The target is replication factor A protein 3 from Diversisporales, possibly a single domain of it: MSDVINKATPRINSTLLSKYRNEVVRLIGRVKESSKNSAVLEASDKGQIRILLSPETILQANKIVEIIGRVRDDHSLQELNTTNFGEEFDLDLYENAVQVAQKYSKLFF

The starting binder is a nanobody: QVQLVESGGGLVQAGGSLRLSCAASGRTSSIILMGWFRQAQGKEREFVATIMAVDGGTYYTNSVKGRFTISRDDATNTVYLQMNSLKPEDTAIYYCAAVGPAPGSSPGSGDFADYWGQGTQVTVSS

Modelled complex:
Amino acid sequence: MSDVINKATPRINSTLLSKYRNEVVRLIGRVKESSKNSAVLEASDKGQIRILLSPETILQANKIVEIIGRVRDDHSLQELNTTNFGEEFDLDLYENAVQVAQKYSKLFF
Amino acid sequence: QVQLVESGGGLVQAGGSLRLSCAASGRTSSIILMGWFRQAQGKEREFVATIMAVDGGTYYTNSVKGRFTISRDDATNTVYLQMNSLKPEDTAIYYCAAVGPAPGSSPGSGDFADYWGQGTQVTVSS
């Protein structure tokens, strides 16, 4: 479990979901809306992603969260772990981090 | 632009510890990551460790995992490399590096890093 979450978990944005279908990834985004079992996040590239939440996970609108999750066939993200970064987080800088990590994937995956 | 200044190198016996520091100054708000590379005499410069500015994520080359820890002090824009259980093969010049957009450049163009420090020597004696 920890190795899957910590070491080989690529940072992605919304356009990378198709590349990582059925893989565990990490994504940071702003919560746009949330309900009991699902949420919509705005990723660092401004794309929207549907999150399938664990029953115990509660997200608040406008918070920045990191989701570690499995990409589903319909490009939704099944949540495995959630970290709250509050409301002040530089998503534009994070998009640059996504791009660098993809370019130098052997260092970051 | 960004300037990087390393410190903390020196001579240490095998099994010992050192902590390297790298202070960043200038336009630091656009730094995507900072890290450490090393170059032993007669060898190519190799990656050691990096830390992402945005979320603190860390990455290490395999030969230093469990022995080296990279960390960052956001208030001072300083990155540290705590090196424990040092071995003679860790002997090298250690360079601080940063990736960040320079005017007219993309992130990570050319070599891995956009900015390099002058280096600090670490010598591990047996």

Residues are numbered sequentially along each chain, not by an antibody scheme. The site is a largely helical surface running from target F89 to F108, flanked by R11. At the start, CDR1 lies against target N96, A97, V100 and F108, CDR2 reaches from F89 to F108 and forms a salt bridge from binder D55 to R11, and CDR3 covers V100, K103, Y104, L107 and F108. All structures and outcomes here are computed, not measured. Each variant is compared with its parent, the best design so far.

## Positions 52 and 107

Grafting M to R at position 52 and P to A at position 107 onto the parent is predicted to loosen its grip greatly. Binder M52 touches target A97 and F108, and P107 touches V100, but the variant cannot be placed reliably. A positive charge near target R11 may be responsible, although the mutations are not separated.

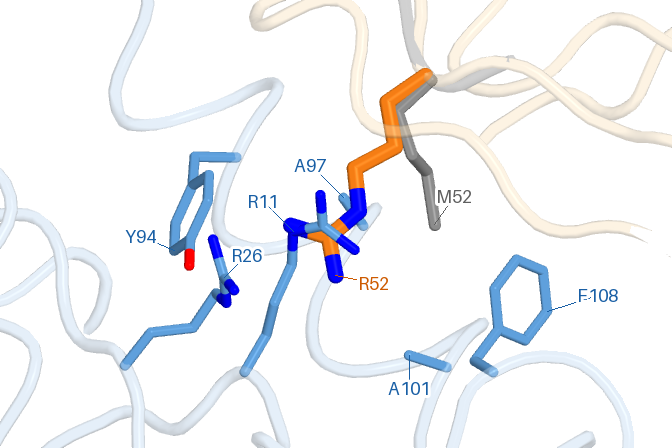
M to R at position 52, laid onto the parent's pose near target R11, A97 and F108, with the old side chain gray, the new one orange and target residues blue. Each close-up shows one of several predicted models, with close polar atoms joined by dashes; some don't hold up in repeat predictions, and the text doesn't count them.

## Position 107

For P to Q at position 107, the model expects binding to hold. The CDR3 proline's contact with target V100 disappears, and a backbone hydrogen bond to target Y104 passes from binder G108 to D111. The proline seems dispensable, but the parent stays.

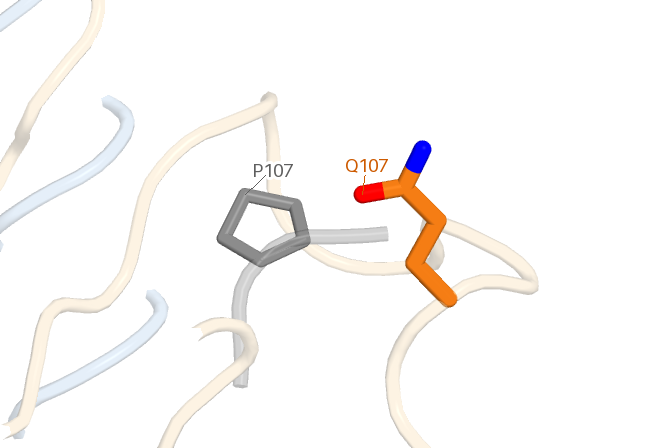
P to Q at position 107, with the parent laid onto the new pose and no target residue close enough to draw.

## Positions 54 and 59

Mutating V to E at position 54 and Y to N at position 59 sharply weakens predicted affinity. In the parent's CDR2, V54 sits against target F89, L93 and Y94, while Y59 hydrogen-bonds to R11 and touches F108. The variant has no dependable pose, and either mutation could be the cause.

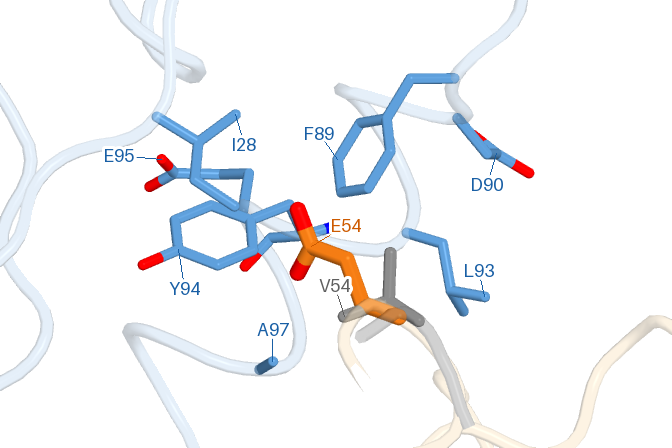
V to E at position 54, laid onto the parent's pose near target F89, L93 and Y94.

## Position 33

Introducing L to N at position 33 greatly loosens the modelled grip. The CDR1 leucine rests against target F108, and with asparagine no trustworthy complex emerges. A polar amide is probably a poor partner for that ring.

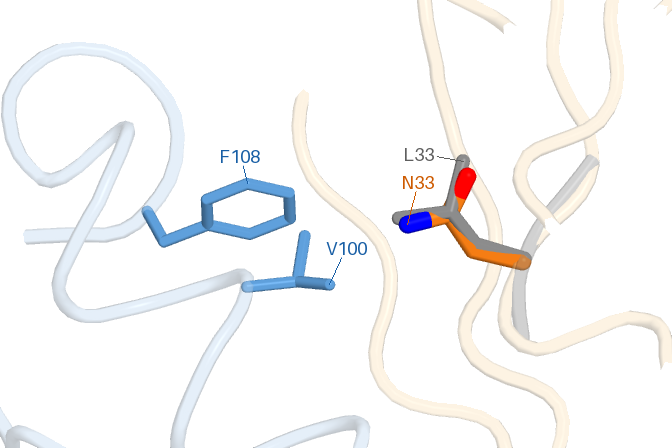
L to N at position 33, laid onto the parent's pose near target V100 and F108.

## Position 111

With D to E at position 111, binding is expected to stay level. The CDR3 aspartate only grazes target Y104. The glutamate's backbone hydrogen-bonds to it, but binder G108 loses its own bond there, so the exchange apparently cancels out.

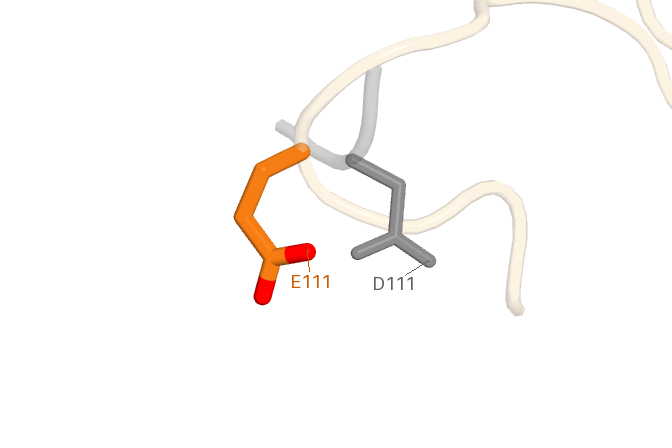
D to E at position 111, with no target residue close enough to draw.

## Position 114

Mutating D to L at position 114 greatly improves predicted affinity. The CDR3 aspartate has no lasting target contact, whereas leucine meets target F108, and the pose shifts. Binder L33 gains target V100 and framework F37 gains L107 and F108, while binder F47 leaves L107 and binder M52 and Y59 leave F108. Replacing a charge with a hydrophobic group plausibly lets this greasy patch settle against the nanobody. The variant becomes the parent.

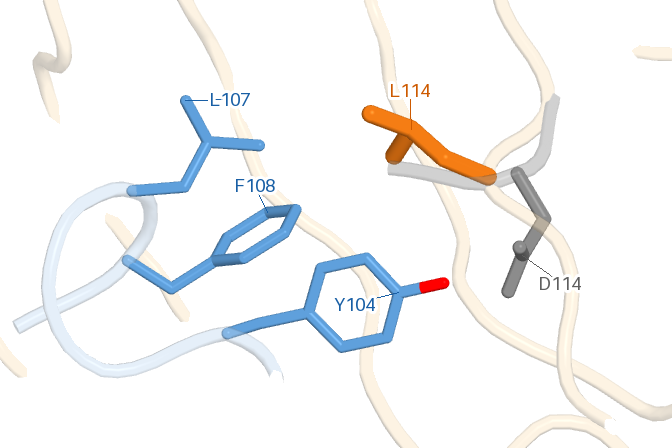
D to L at position 114 near target Y104, L107 and F108, with the parent laid onto the new pose.

## Position 54

Grafting V to E at position 54 alone onto the new parent is predicted to loosen its grip severely. No reliable pose remains. Valine's partners, target F89, L93 and Y94, form a hydrophobic cluster that would offer a carboxylate little in return for shedding its water.

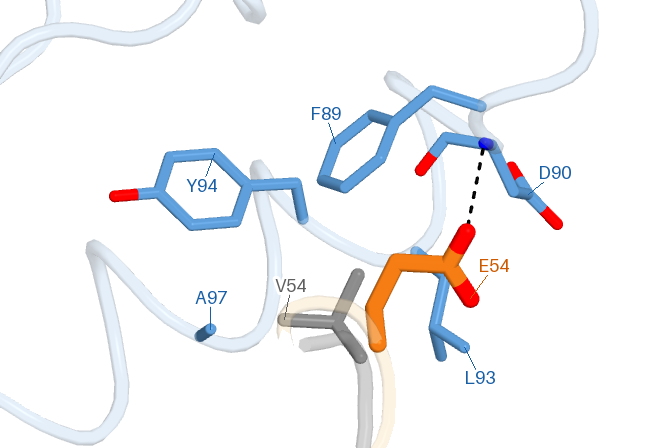
V to E at position 54 near target F89, D90, L93 and Y94, laid onto the parent's pose.

## Position 32

For I to V at position 32, the model expects binding to rise. Both CDR1 side chains touch target N96, A97 and V100, so the contacts do not explain the gain, though the shorter one may sit more easily against the helix. The mutation is carried forward.

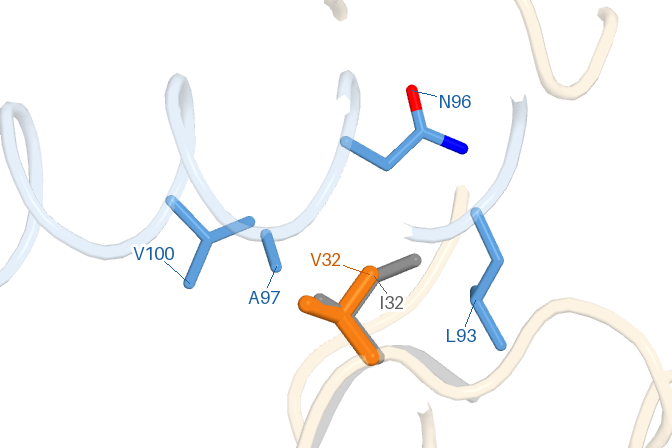
I to V at position 32 beside target N96, A97 and V100.

## Position 52

Mutating M to S at position 52 strongly reduces predicted affinity. In this parent the methionine lies against target R11, A97 and F109, and the serine variant finds no convincing pose. Serine is probably too small and polar to fill that space.

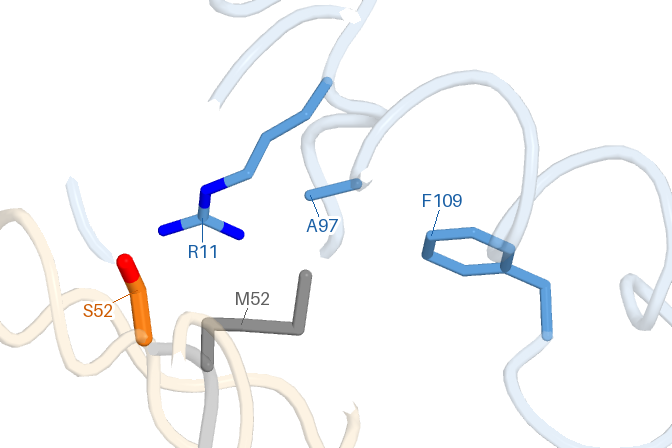
M to S at position 52 beside target R11, A97 and F109.

## Position 54

Introducing V to W at position 54 loosens the modelled grip considerably. Tryptophan keeps valine's contacts with target F89, L93 and Y94 and adds R11, I28 and A97. Touching more is not the same as fitting better, and the large ring probably crowds a site suited to a compact side chain.

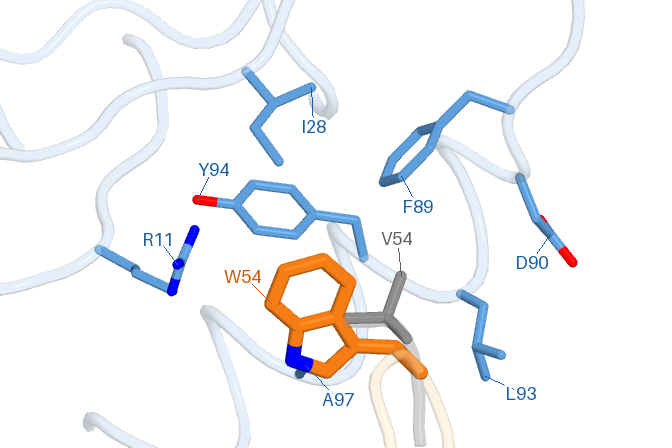
V to W at position 54 among target R11, I28, F89, L93, Y94 and A97.

## Positions 50 and 52

With T to V at position 50 and M to F at position 52, binding is expected to rise. Binder V50 still touches target F108 but gives up threonine's hydrogen bond to its backbone, and F52 keeps R11 and A97 but not F109. Binder F112 gains a backbone hydrogen bond to target Y104, L114 moves from target F108 to L107, and the binder's own A97 leaves F108. A more hydrophobic CDR2 may suit this surface, but neither mutation can be credited alone. Both are carried forward.

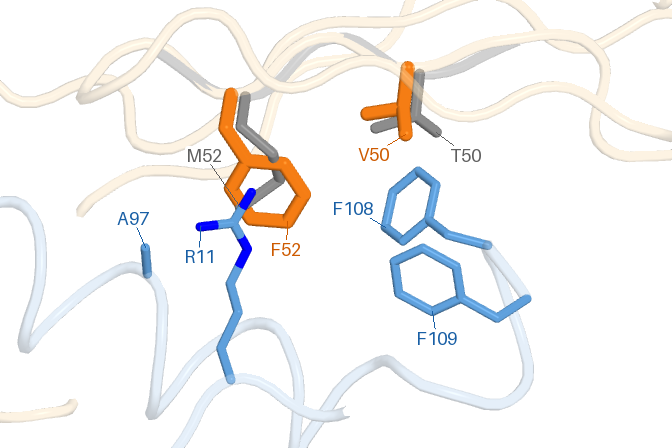
T to V at position 50 and M to F at position 52 near target R11, A97, F108 and F109.

## Position 112

Mutating F to Y at position 112 greatly weakens predicted affinity. The CDR3 phenylalanine lies across target N96, Q99, V100 and Y104. Tyrosine hydrogen-bonds to N96 and keeps the backbone bond to Y104, but packs only against V100. Binder G110 also loses its backbone bond to target K103, and L114 leaves L107, suggesting that the hydroxyl displaces the loop.

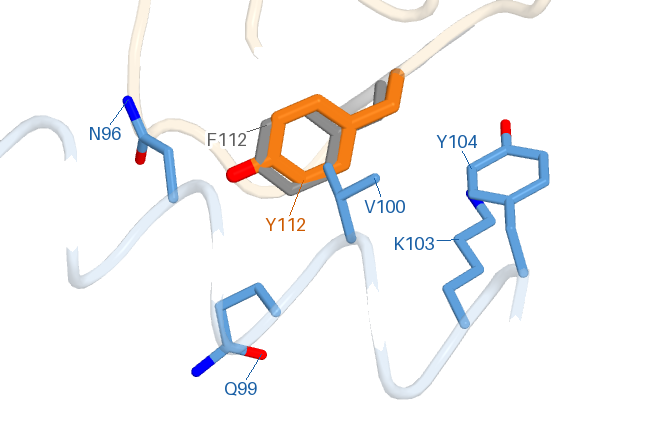
F to Y at position 112 near target N96, Q99, V100 and Y104.

## Position 50

Grafting V to L at position 50 onto the parent leaves its predicted grip about the same. Leucine keeps target F108 and also reaches I5, with no evident benefit. Either aliphatic side chain seems acceptable, and valine stays.

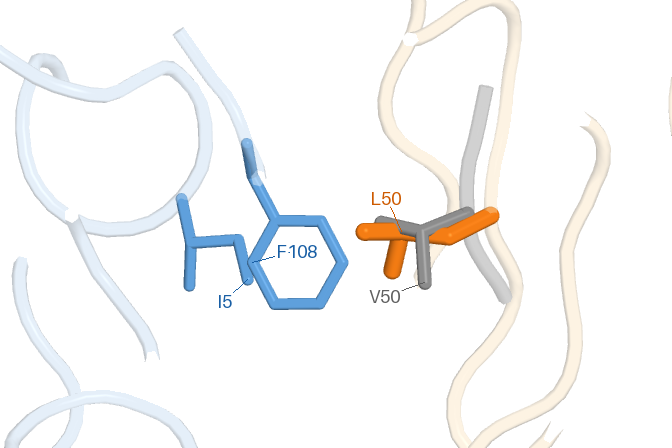
V to L at position 50 beside target I5 and F108.

## Positions 110 and 114

For G to S at position 110 and L to W at position 114, the model expects binding to fall steeply. Serine trades glycine's backbone bond to target K103 for a hydrogen bond to Q99. Tryptophan keeps L107 and both touches and hydrogen-bonds to Y104, but binder V99 loses its contact with that tyrosine and F112 its backbone bond. Either mutation could be disturbing CDR3.

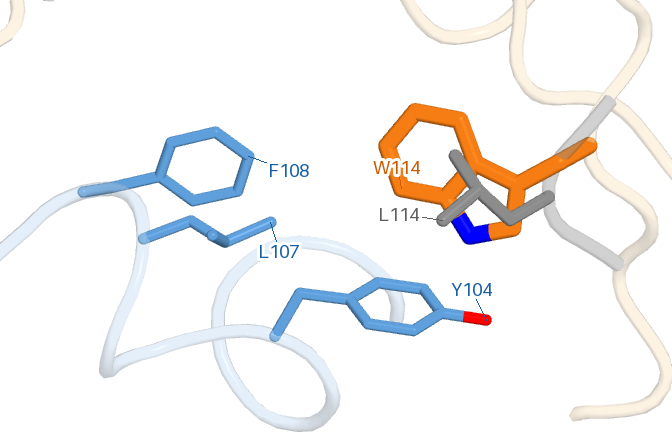
L to W at position 114 near target Y104, L107 and F108.

## Position 32

Mutating V to I at position 32, back to the starting residue, weakens predicted affinity. Contacts with target N96, A97 and V100 persist, but binder G110 loses its bond to K103 and F112 leaves Q99. The extra carbon may nudge CDR3 aside, consistent with the earlier preference for valine.

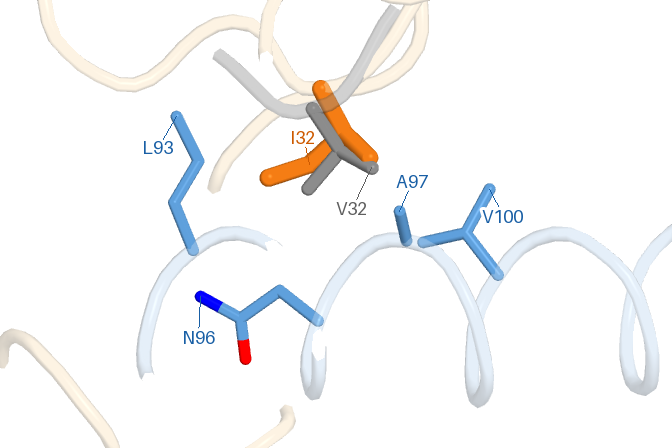
V to I at position 32 beside target N96, A97 and V100.

## Position 112

Introducing F to L at position 112 greatly loosens the modelled grip. Leucine retains only target N96, losing Q99, V100 and Y104, and binder G110 again lets go of K103. Taken with the tyrosine result, this suggests a need for a flat ring with no polar tip.

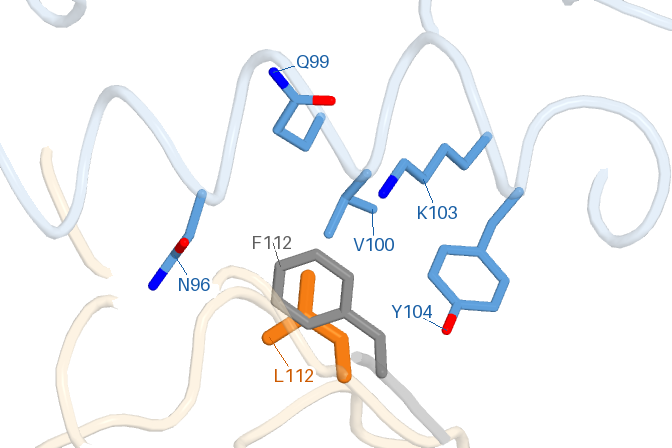
F to L at position 112 near target N96, Q99, V100 and Y104.

## Position 52

With F to W at position 52, binding is expected to fall. Tryptophan adds target V100 and A101 to R11 and A97, but binder Y59 loses its hydrogen bond to R11. The larger ring appears to gain surface at a neighbour's expense.

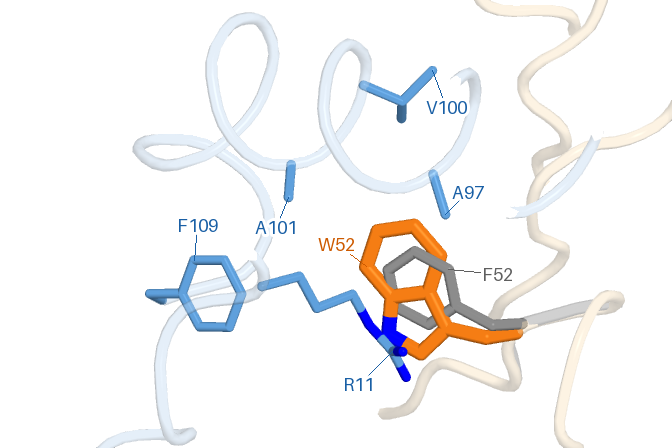
F to W at position 52 among target R11, A97, V100 and A101.

## Position 52

Mutating F to D at position 52 drastically weakens predicted affinity. The ring's contacts with target R11 and A97 give way to an uncertain pose. Although aspartate could in principle pair with R11, this position seems to need nonpolar bulk instead.

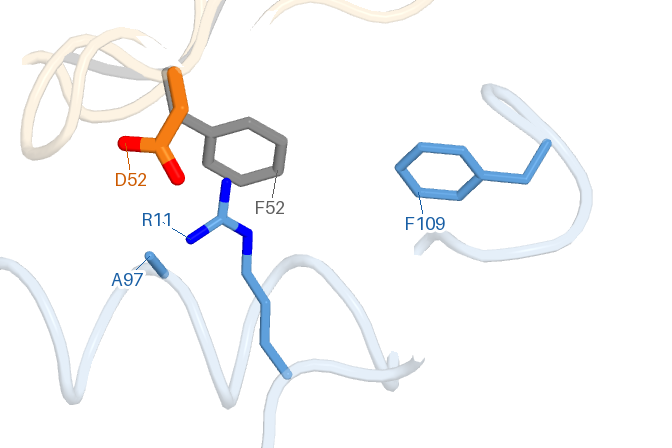
F to D at position 52, laid onto the parent's pose near target R11, A97 and F109.

## Positions 107 and 112

Grafting P to H at position 107 and F to Y at position 112 onto the parent is predicted to loosen its grip. Neither residue at 107 engages the target steadily. Tyrosine again hydrogen-bonds to target N96 and loses packing against Q99 and Y104, while binder Y59, G110 and L114 part from R11, K103 and L107 respectively. The contacts do not explain why the loss is milder than with tyrosine alone.

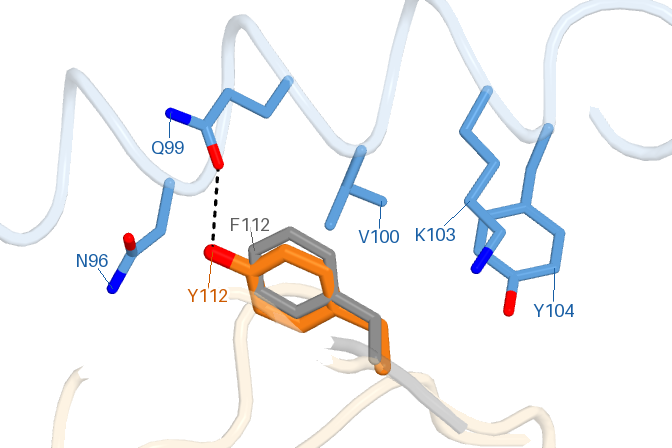
F to Y at position 112 beside target N96, Q99, V100 and Y104.

## What the predictions favor

The best design overall carries V32, V50, F52 and L114, is confidently placed, and is predicted to bind far better than the starting nanobody: QVQLVESGGGLVQAGGSLRLSCAASGRTSSIVLMGWFRQAQGKEREFVAVIFAVDGGTYYTNSVKGRFTISRDDATNTVYLQMNSLKPEDTAIYYCAAVGPAPGSSPGSGDFALYWGQGTQVTVSS

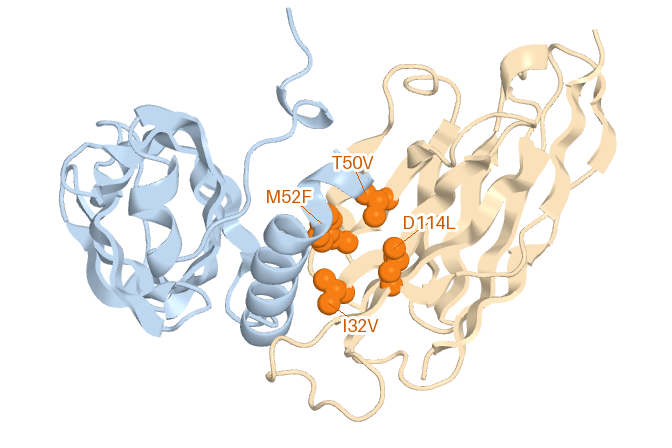
The whole final complex, with the target pale blue, the binder pale orange and the side chains that differ from the start as orange spheres.

The predictions favor closely fitted hydrophobic side chains along the target's helical face. Binder L114 and framework F37 cover target L107, while F47 and an aliphatic residue at 50 cover F108. Binder V32, L33, V99 and F112 gather around target V100, with valine preferred to isoleucine at 32 and phenylalanine to tyrosine or leucine at 112. Position 54 suits a compact nonpolar residue against target F89, L93 and Y94, and position 52 a methionine or phenylalanine against R11 and A97.

Polar contacts frame this core: binder D55 and Y59 engage target R11, and the backbones of G110 and F112 bond to K103 and Y104. Positions 107 and 111 tolerate some change. The predictions disfavor the polar or charged replacements tried at 33, 52 and 54, aspartate at 114, and tryptophan at 52 or 54, where extra contacts come with a poorer modelled fit.